# An antibody Fv against a glycogen-binding domain

A tryptophan, flanked on its strand by an asparagine and a valine, marks this binding site. The target is an AMP-activated protein kinase glycogen-binding domain-containing protein from a Lentisphaerota bacterium. All structures and binding effects described here come from computer prediction, not from experiment.

Target sequence: MTILDAKQQKPKRKRITFGIQTDHGSEVFVTGTFNDWDSRRKALRDKKGTGEYAATLLLPAGRHEYKFVVNGNWVIDPANSAWTANEHGSLNSVLAVEQ

Starting antibody Fv: VH: EVQLQQSGPELVKPGASVKMSCKASGYTFIIFYIHWVKQKPGQGLEWIGYILPVPDLTKYNEKFKGKATLTSDKSSSTAYMELSSLTSEDSAVYYCARNITLDYWGQGTLVTVSA VL: DIVMTQSPATLSVTPGDRVSLSCRASQSVSNYVHWYRQKSHESPRLLIKYATESMSGIPSRFSGSGSGSDFTLSINSVEPEDVGVYYCQNSYKMRYTFGSGTKLEIK

Predicted complex (target, then binder):
Amino acid sequence: MTILDAKQQKPKRKRITFGIQTDHGSEVFVTGTFNDWDSRRKALRDKKGTGEYAATLLLPAGRHEYKFVVNGNWVIDPANSAWTANEHGSLNSVLAVEQ
Amino acid sequence: EVQLQQSGPELVKPGASVKMSCKASGYTFIIFYIHWVKQKPGQGLEWIGYILPVPDLTKYNEKFKGKATLTSDKSSSTAYMELSSLTSEDSAVYYCARNITLDYWGQGTLVTVSA
Amino acid sequence: DIVMTQSPATLSVTPGDRVSLSCRASQSVSNYVHWYRQKSHESPRLLIKYATESMSGIPSRFSGSGSGSDFTLSINSVEPEDVGVYYCQNSYKMRYTFGSGTKLEIK
């Protein structure tokens, strides 16, 4: 393994903001391939009290699949037209992070 | 609170069509599935299909393809089901229900097909 | 389609009895099985989701168990208000089928 190969093992990460509009007072998380589908790892906040939930994650370049968990309910991102079927027959939202 | 309010009973003739509604309130309509379920008098439950309002995606039980048509109106938070070419076999109560796990149900719409 | 077979068809019990309602899938459905109770002249009510997860507001006497193809709804002390028809339902691959139901009656 050369020095060049070792350096390329640390992909760049980009700040990605996830957002969803839903009912005020909701408990909202984002889950996906980036957190091993842990439904409670990353909470979204409605800082303005308007039902606009958001959080920012640092993600490496590449393809990610995700969902929101809204009051315990797993839903796709309605603002993202990219989706794919998963092995369970439901849908995952798809995000491509550029370098 | 989450509510699904369905349209009132329908008395219709064979061969006609009927369109019923399921109005949602108390939650964000566009991100949850709406399912439709048939129950003939004194009988069990039969799944018809679902609609996901965004991205306007439907799936049907093969038995009901050509019989049922599922639509939604995001602006009014209302799901619709239309039944076509009605026969006496379509006489039933039709429920709408929300989510992947059918956690909230409407009160049902009675359809009676009679000459 | 996945067939959900419920047994018994009718169960007549005395208040306080422990009961178990059986639901068998014609193939493995993992834990994608849900249980509903329908009281006379009412809509079905979701009791248990994903085989074992009780819904909020459901009395603790109700519990679900099983995975794969064999599932059980248990009521550890039946009360008169539990009268109704109980349905299991699979959601495997987002293709929904219901069992034929078990009617629970009080003697």
């Amino acid at each position: 393994m050369t020095i060049l190969d070792a350096k390329q093992q640390k992909p760049k990460r980009k700040r990605i903001t996830f957002g969803i509009q839903t009912d005020h007072g909701s408990e909202v998380f984002v889950t996906g391939t980036f957190n091993d589908w842990d439904s409670r790892r990353k909470a979204l906040r409605d800082k303005k009290g308007t039902g606009e939930y958001a959080a920012t994650l640092l993600l490496p370049a590449g393809r990610h699949e995700y969902k929101f968990v809204v009051n315990g309910n797993w839903v796709i991102d309605p603002a993202n037209s990219a989706w794919t079927a998963n092995e369970h027959g439901s849908l995952n939202s798809v995000l491509a992070v550029e370098q | 609170e989450v509510q699904l309010q369905q349209s009132g009973p329908e008395l219709v003739k064979p061969g006609a069509s009927v369109k019923m509604s399921c109005k949602a309130s108390g939650y964000t309509f566009i991100i949850f599935y709406i399912h439709w379920v048939k129950q003939k008098p004194g009988q069990g439950l039969e799944w018809i299909g679902y609609i996901l309002p965004v991205p306007d995606l439907t799936k049907y039980n093969e038995k009901f393809k050509g019989k049922a048509t599922l639509t939604s109106d995001k602006s009014s938070s209302t799901a619709y089901m239309e039944l076509s070419s009605l026969t006496s076999e379509d006489s039933a109560v039709y429920y709408c229900a929300r989510n992947i796990t059918l956690d909230y149900w409407g009160q049902g719409t009675l359809v009676t097909v009679s000459a | 389609d996945i067939v959900m077979t419920q047994s018994p068809a009718t169960l007549s019990v005395t208040p306080g009895d422990r009961v178990s309602l059986s639901c068998r899938a014609s193939q493995s459905v993992s834990n994608y099985v849900h249980w509903y109770r329908q009281k006379s002249h009412e809509s079905p009510r979701l009791l248990i989701k994903y085989a074992t997860e009780s819904m909020s507001g459901i009395p603790s006497r109700f519990s679900g168990s099983g995975s794969g193809s064999d599932f059980t709804l248990s009521i550890n002390s039946v009360e008169p208000e539990d009268v109704g028809v109980y349905y299991c339902q699979n959601s495997y691959k987002m293709r929904y089928t219901f069992g034929s139901g078990t009617k629970l009656e009080i003697k």

HC and LC denote the binder's heavy and light chains, and numbering runs sequentially along each chain. Each mutant is made from the best design so far and compared with it.

## CDR-H1 and CDR-H3

What happens when HC T28V, N99R and I100L are combined? HC T28 hydrogen-bonds to target T22 and the D23 backbone, HC N99 hydrogen-bonds to target N73, and HC I100 grazes target W74. The predicted effect is strongly negative, and no reliable pose emerges. Replacing two hydrogen-bonding residues may be costly, but no single edit can be blamed.

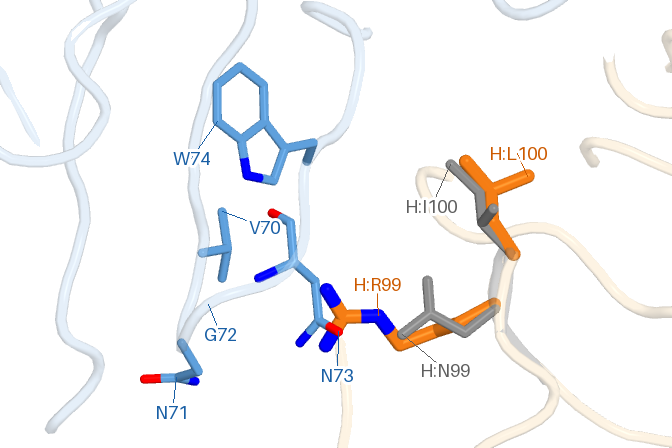
HC N99R and I100L near target N73 and W74, with old side chains in gray, new ones in orange and the target in blue. The close-ups each come from a single predicted structure, whose polar contacts are dashed; a bond that most other predictions lack is treated as absent in the text.

How does HC I31L fare? The isoleucine rests on target V75 and P78, a nonpolar patch. Binding is predicted to be severely impaired, with no dependable placement of the antibody. Leucine only moves a branch, so this particular design may be sensitive to small changes of shape.

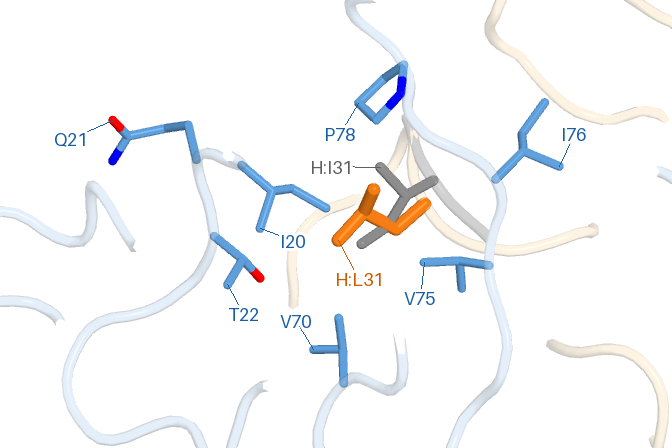
HC I31L beside target I20, V75 and P78.

What does HC Y27W do? The tyrosine only brushes target D23. The modelled interface is essentially unchanged, and the edit is not kept. Tryptophan also just brushes D23, although HC I31 picks up target V70. In this setting the larger ring seems to find little extra surface.

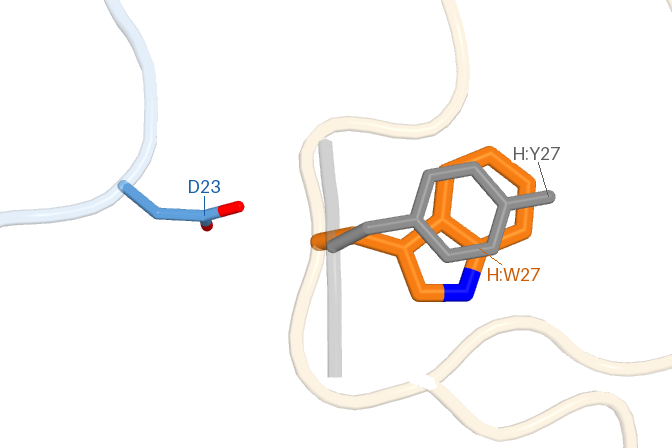
HC Y27W next to target D23.

What about HC R98G, at an arginine in faint contact with target N73? This mutant underperforms badly in silico and has no trustworthy pose. So light a contact hardly explains the loss. An arginine at the base of CDR-H3 often supports the loop, and may do so here.

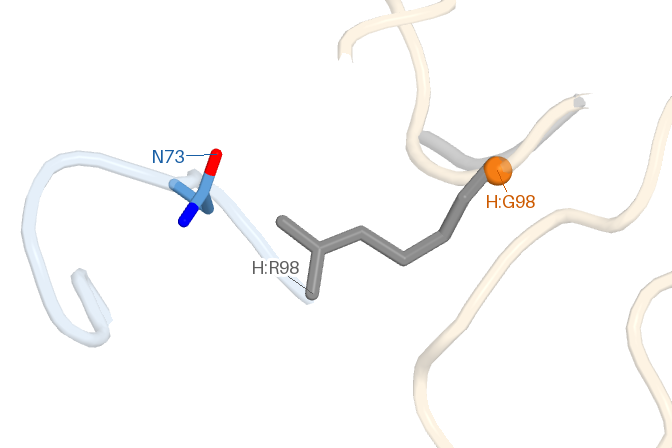
HC R98G near target N73.

## The histidine loop and the nonpolar patch

What comes of pairing HC R98K with LC Y32W? The arginine skims target N73, while the tyrosine both hydrogen-bonds to target H88 and lies against it. The modelled interface deteriorates sharply, leaving the pose uncertain. Lysine keeps the charge and tryptophan keeps an aromatic ring, but their effects cannot be separated here.

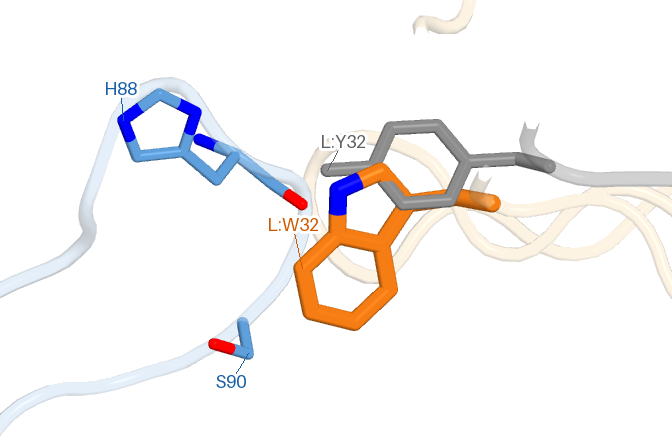
LC Y32W with target H88 and S90.

How does HC I31V affect the position that covers target V75 and P78? It is expected to hurt greatly, and the complex cannot be placed with confidence. Valine is one carbon shorter and may not reach far enough across the patch.

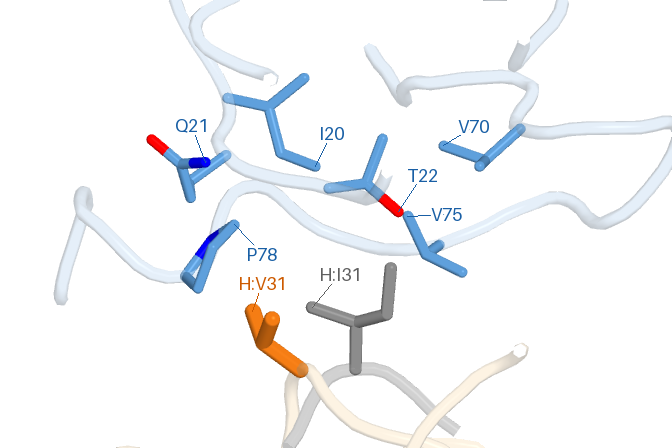
HC I31V facing target V75 and P78.

What does LC Y32W do alone, at the tyrosine bonded to target H88? The predicted effect is heavily negative, again without a credible pose. This edit could by itself account for the double mutant's result, so lysine at HC 98 remains unjudged. Tryptophan lacks the hydroxyl and is bulkier, and either difference could disturb the pairing with histidine.

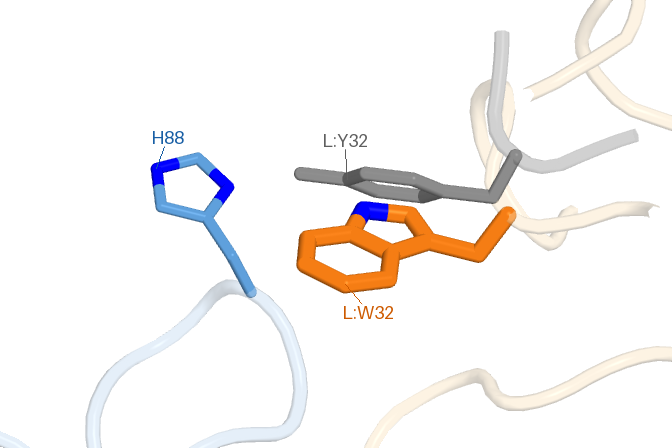
LC Y32W beside target H88.

And HC I31M, which offers target V75 and P78 an unbranched chain in place of isoleucine? The mutant falls far behind in silico, with no convincing pose. Methionine's flexibility may be a liability. Nonpolar character alone is evidently not enough here.

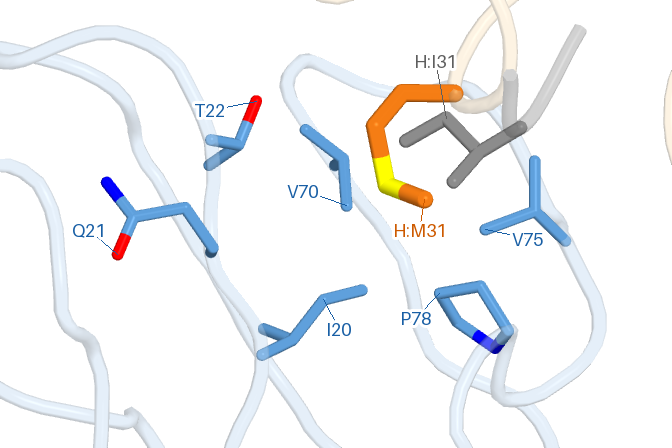
HC I31M near target I20, V75 and P78.

## Target W74 and its neighbours

What follows from HC I100Q, where isoleucine lightly meets target W74? The edit is predicted to improve binding and is carried forward. Glutamine makes light contact with target K67, W74 and S90, while LC Y32 no longer lies against target H88. An amide plausibly suits the neighbouring lysine and serine better than a hydrocarbon does, though no new hydrogen bond appears.

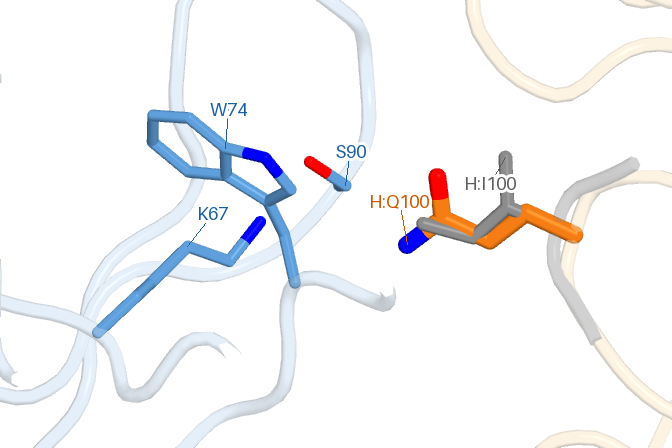
HC I100Q among target K67, W74 and S90.

How do HC T28V, I31T and Q100L act together? HC T28 bonds to and rests on target T22, HC I31 now covers target I20, V75 and P78, and HC Q100 skirts target K67, W74 and S90. The combination is expected to hurt severely and yields no reliable pose. Two polar residues turn nonpolar while a hydroxyl enters the nonpolar patch, and any of these could contribute.

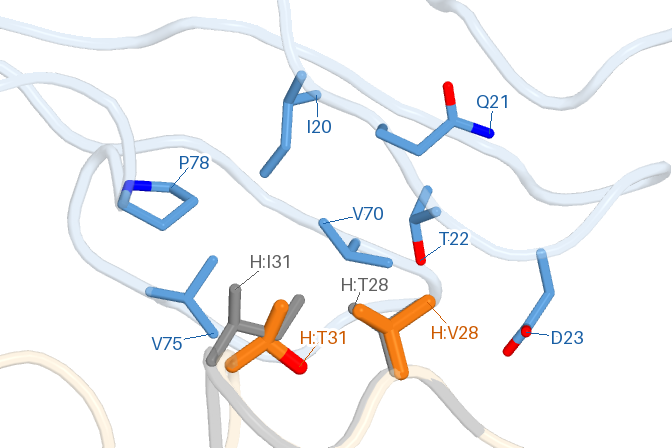
HC I31T and T28V near target T22, V75 and P78.

What does HC I31L do with HC Q100 in place, when the isoleucine sits on target I20, V75 and P78? The modelled interface improves, and leucine is kept. It touches the same target residues, so the contacts do not explain the gain. The same edit was very damaging in the starting design, which suggests that glutamine settles the complex in a way that accommodates leucine.

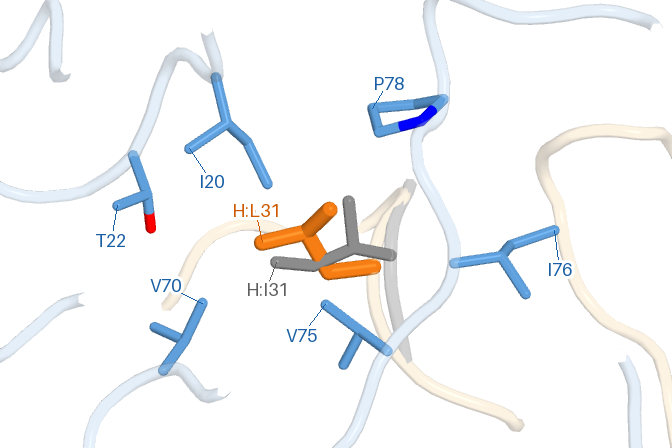
HC I31L against target I20, V75 and P78.

## The target loop at T22 and D23

What is the effect of HC Y27N with LC T52S? The tyrosine grazes target D23, and the threonine has no lasting target contact. The pair outperforms the best design so far in silico, and both edits are adopted. HC N27 bonds to target D23 through its backbone, HC F32 gains target V75, and HC T28 lets go of target T22. LC S52 makes no consistent contact. A shift in CDR-H1 may be responsible, but neither edit is tested alone.

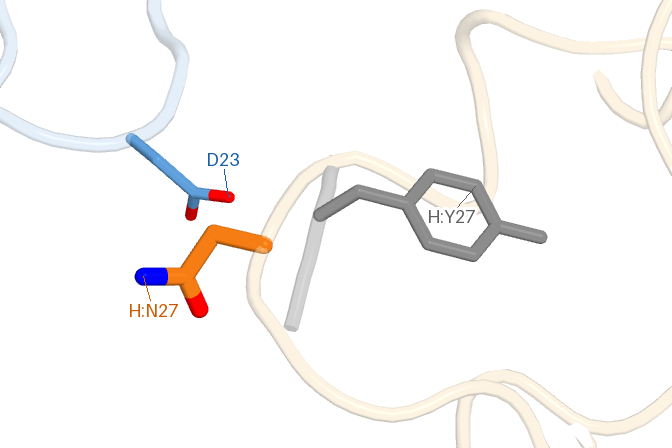
HC Y27N beside target D23.

What happens with HC G26R, HC N27W and LC V29I? The glycine brushes target D23, the asparagine has its backbone bond to D23, and the valine makes no steady target contact. The predicted effect is positive, and all three are retained. HC W27 spreads over target Q21, T22 and D23, while HC R26 and LC I29 lack stable contacts. HC L57 moves onto target W83, and both it and HC P55 leave target L91. The broad indole is a plausible contributor, although the edits arrive together.

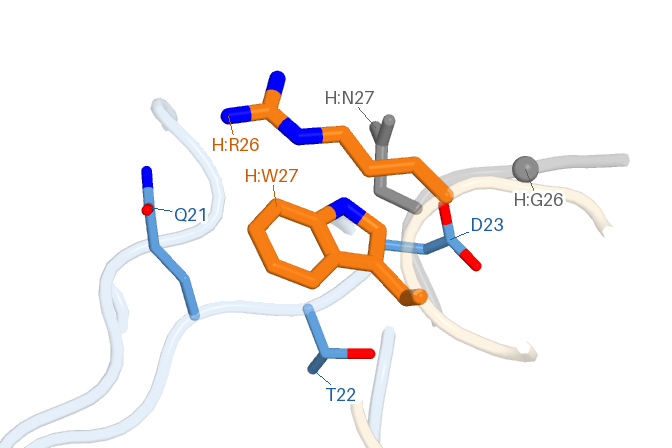
HC N27W and G26R along target Q21, T22 and D23.

How does HC W27Y fare, replacing the ring that lies across target Q21, T22 and D23? It is predicted to impair binding, so tryptophan stays. Tyrosine only skims D23. HC T28 regains its bond to target T22, and HC L52 and L57 meet target I76 and L91, respectively, without making up the loss. The larger ring's coverage appears to matter, though only in this context, since it brought no benefit to the starting design.

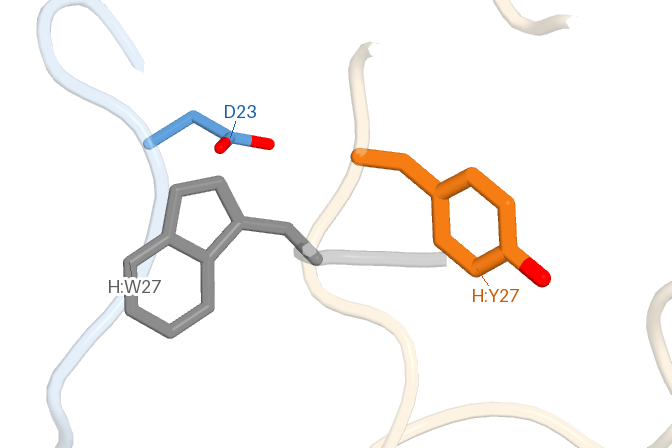
HC W27Y next to target D23.

## CDR-H1 along the target's strands

What does HC Y33F do to a residue in light contact with target S90 and L91? The modelled interface deteriorates greatly. Yet phenylalanine settles against L91, HC L52 gains target I76, and LC K93 gains target G89. These contacts do not explain the drop. The missing hydroxyl may serve the polar surroundings or the antibody's own loop structure.

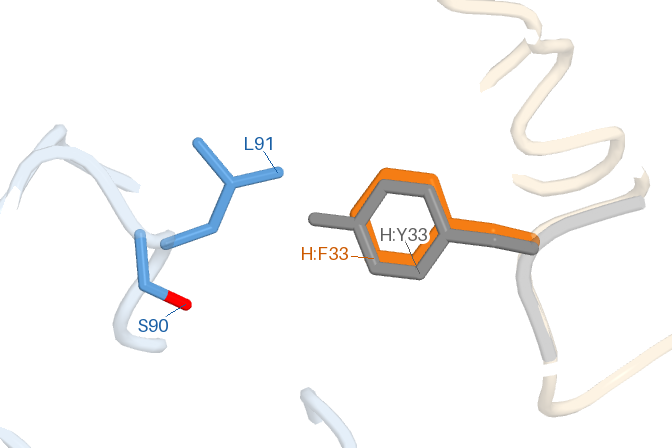
HC Y33F near target S90 and L91.

What if HC L31I and Q100I restore both original isoleucines? The leucine covers target I20, V75 and P78, and the glutamine lightly touches target K67, W74 and S90. This mutant underperforms in silico and is set aside. HC I31 holds only V75, while HC I100 keeps the same light contacts. Thinner coverage of the patch and loss of the amide may both count.

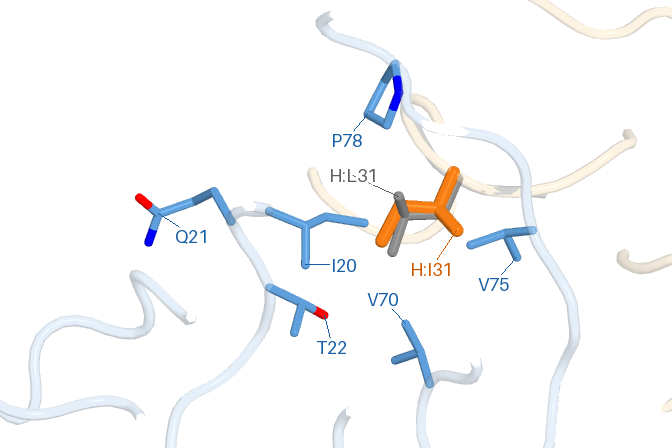
HC L31I facing target I20, V75 and P78.

## What this target wants

The best design overall carries HC G26R, Y27W, I31L and I100Q, with LC V29I and T52S. Its modelled interface is confident, and it is predicted to bind far better than the start.

Final design: VH: EVQLQQSGPELVKPGASVKMSCKASRWTFILFYIHWVKQKPGQGLEWIGYILPVPDLTKYNEKFKGKATLTSDKSSSTAYMELSSLTSEDSAVYYCARNQTLDYWGQGTLVTVSA VL: DIVMTQSPATLSVTPGDRVSLSCRASQSISNYVHWYRQKSHESPRLLIKYASESMSGIPSRFSGSGSGSDFTLSINSVEPEDVGVYYCQNSYKMRYTFGSGTKLEIK

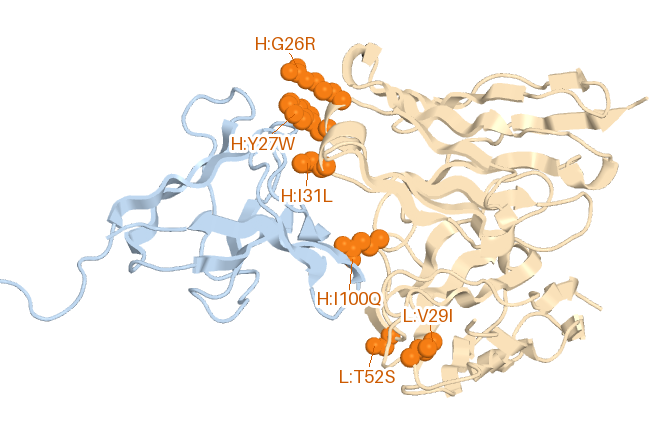
The whole final complex, with the target in pale blue, the binder in pale orange and side chains that differ from the start as orange spheres.

The predictions favor a nonpolar core with polar partners around it. Glutamine suits HC 100, near target K67, W74 and S90. With it in place, leucine at HC 31 covers target I20, V75 and P78. In the final setting, tryptophan at HC 27 does better than tyrosine along target Q21 to D23.

Other contacts complete the modelled interface, though they are not tested individually. HC I30 and V54 rest on target P78, HC F32 on target N73 and V75, and HC P55 and L57 on target W83. HC N99 hydrogen-bonds to target N73. LC K93 bonds to the target E87 backbone and lies against H88, while LC M94 covers target G89 and S90.

The predictions also favor keeping tyrosine at LC 32, bonded to target H88, along with tyrosine at HC 33 and arginine at HC 98. They argue against LC Y32W, HC Y33F and HC R98G, and against valine or methionine at HC 31, at least in the starting design. A residue that hardly meets the target can still matter, and an edit's computed effect can reverse once another position changes.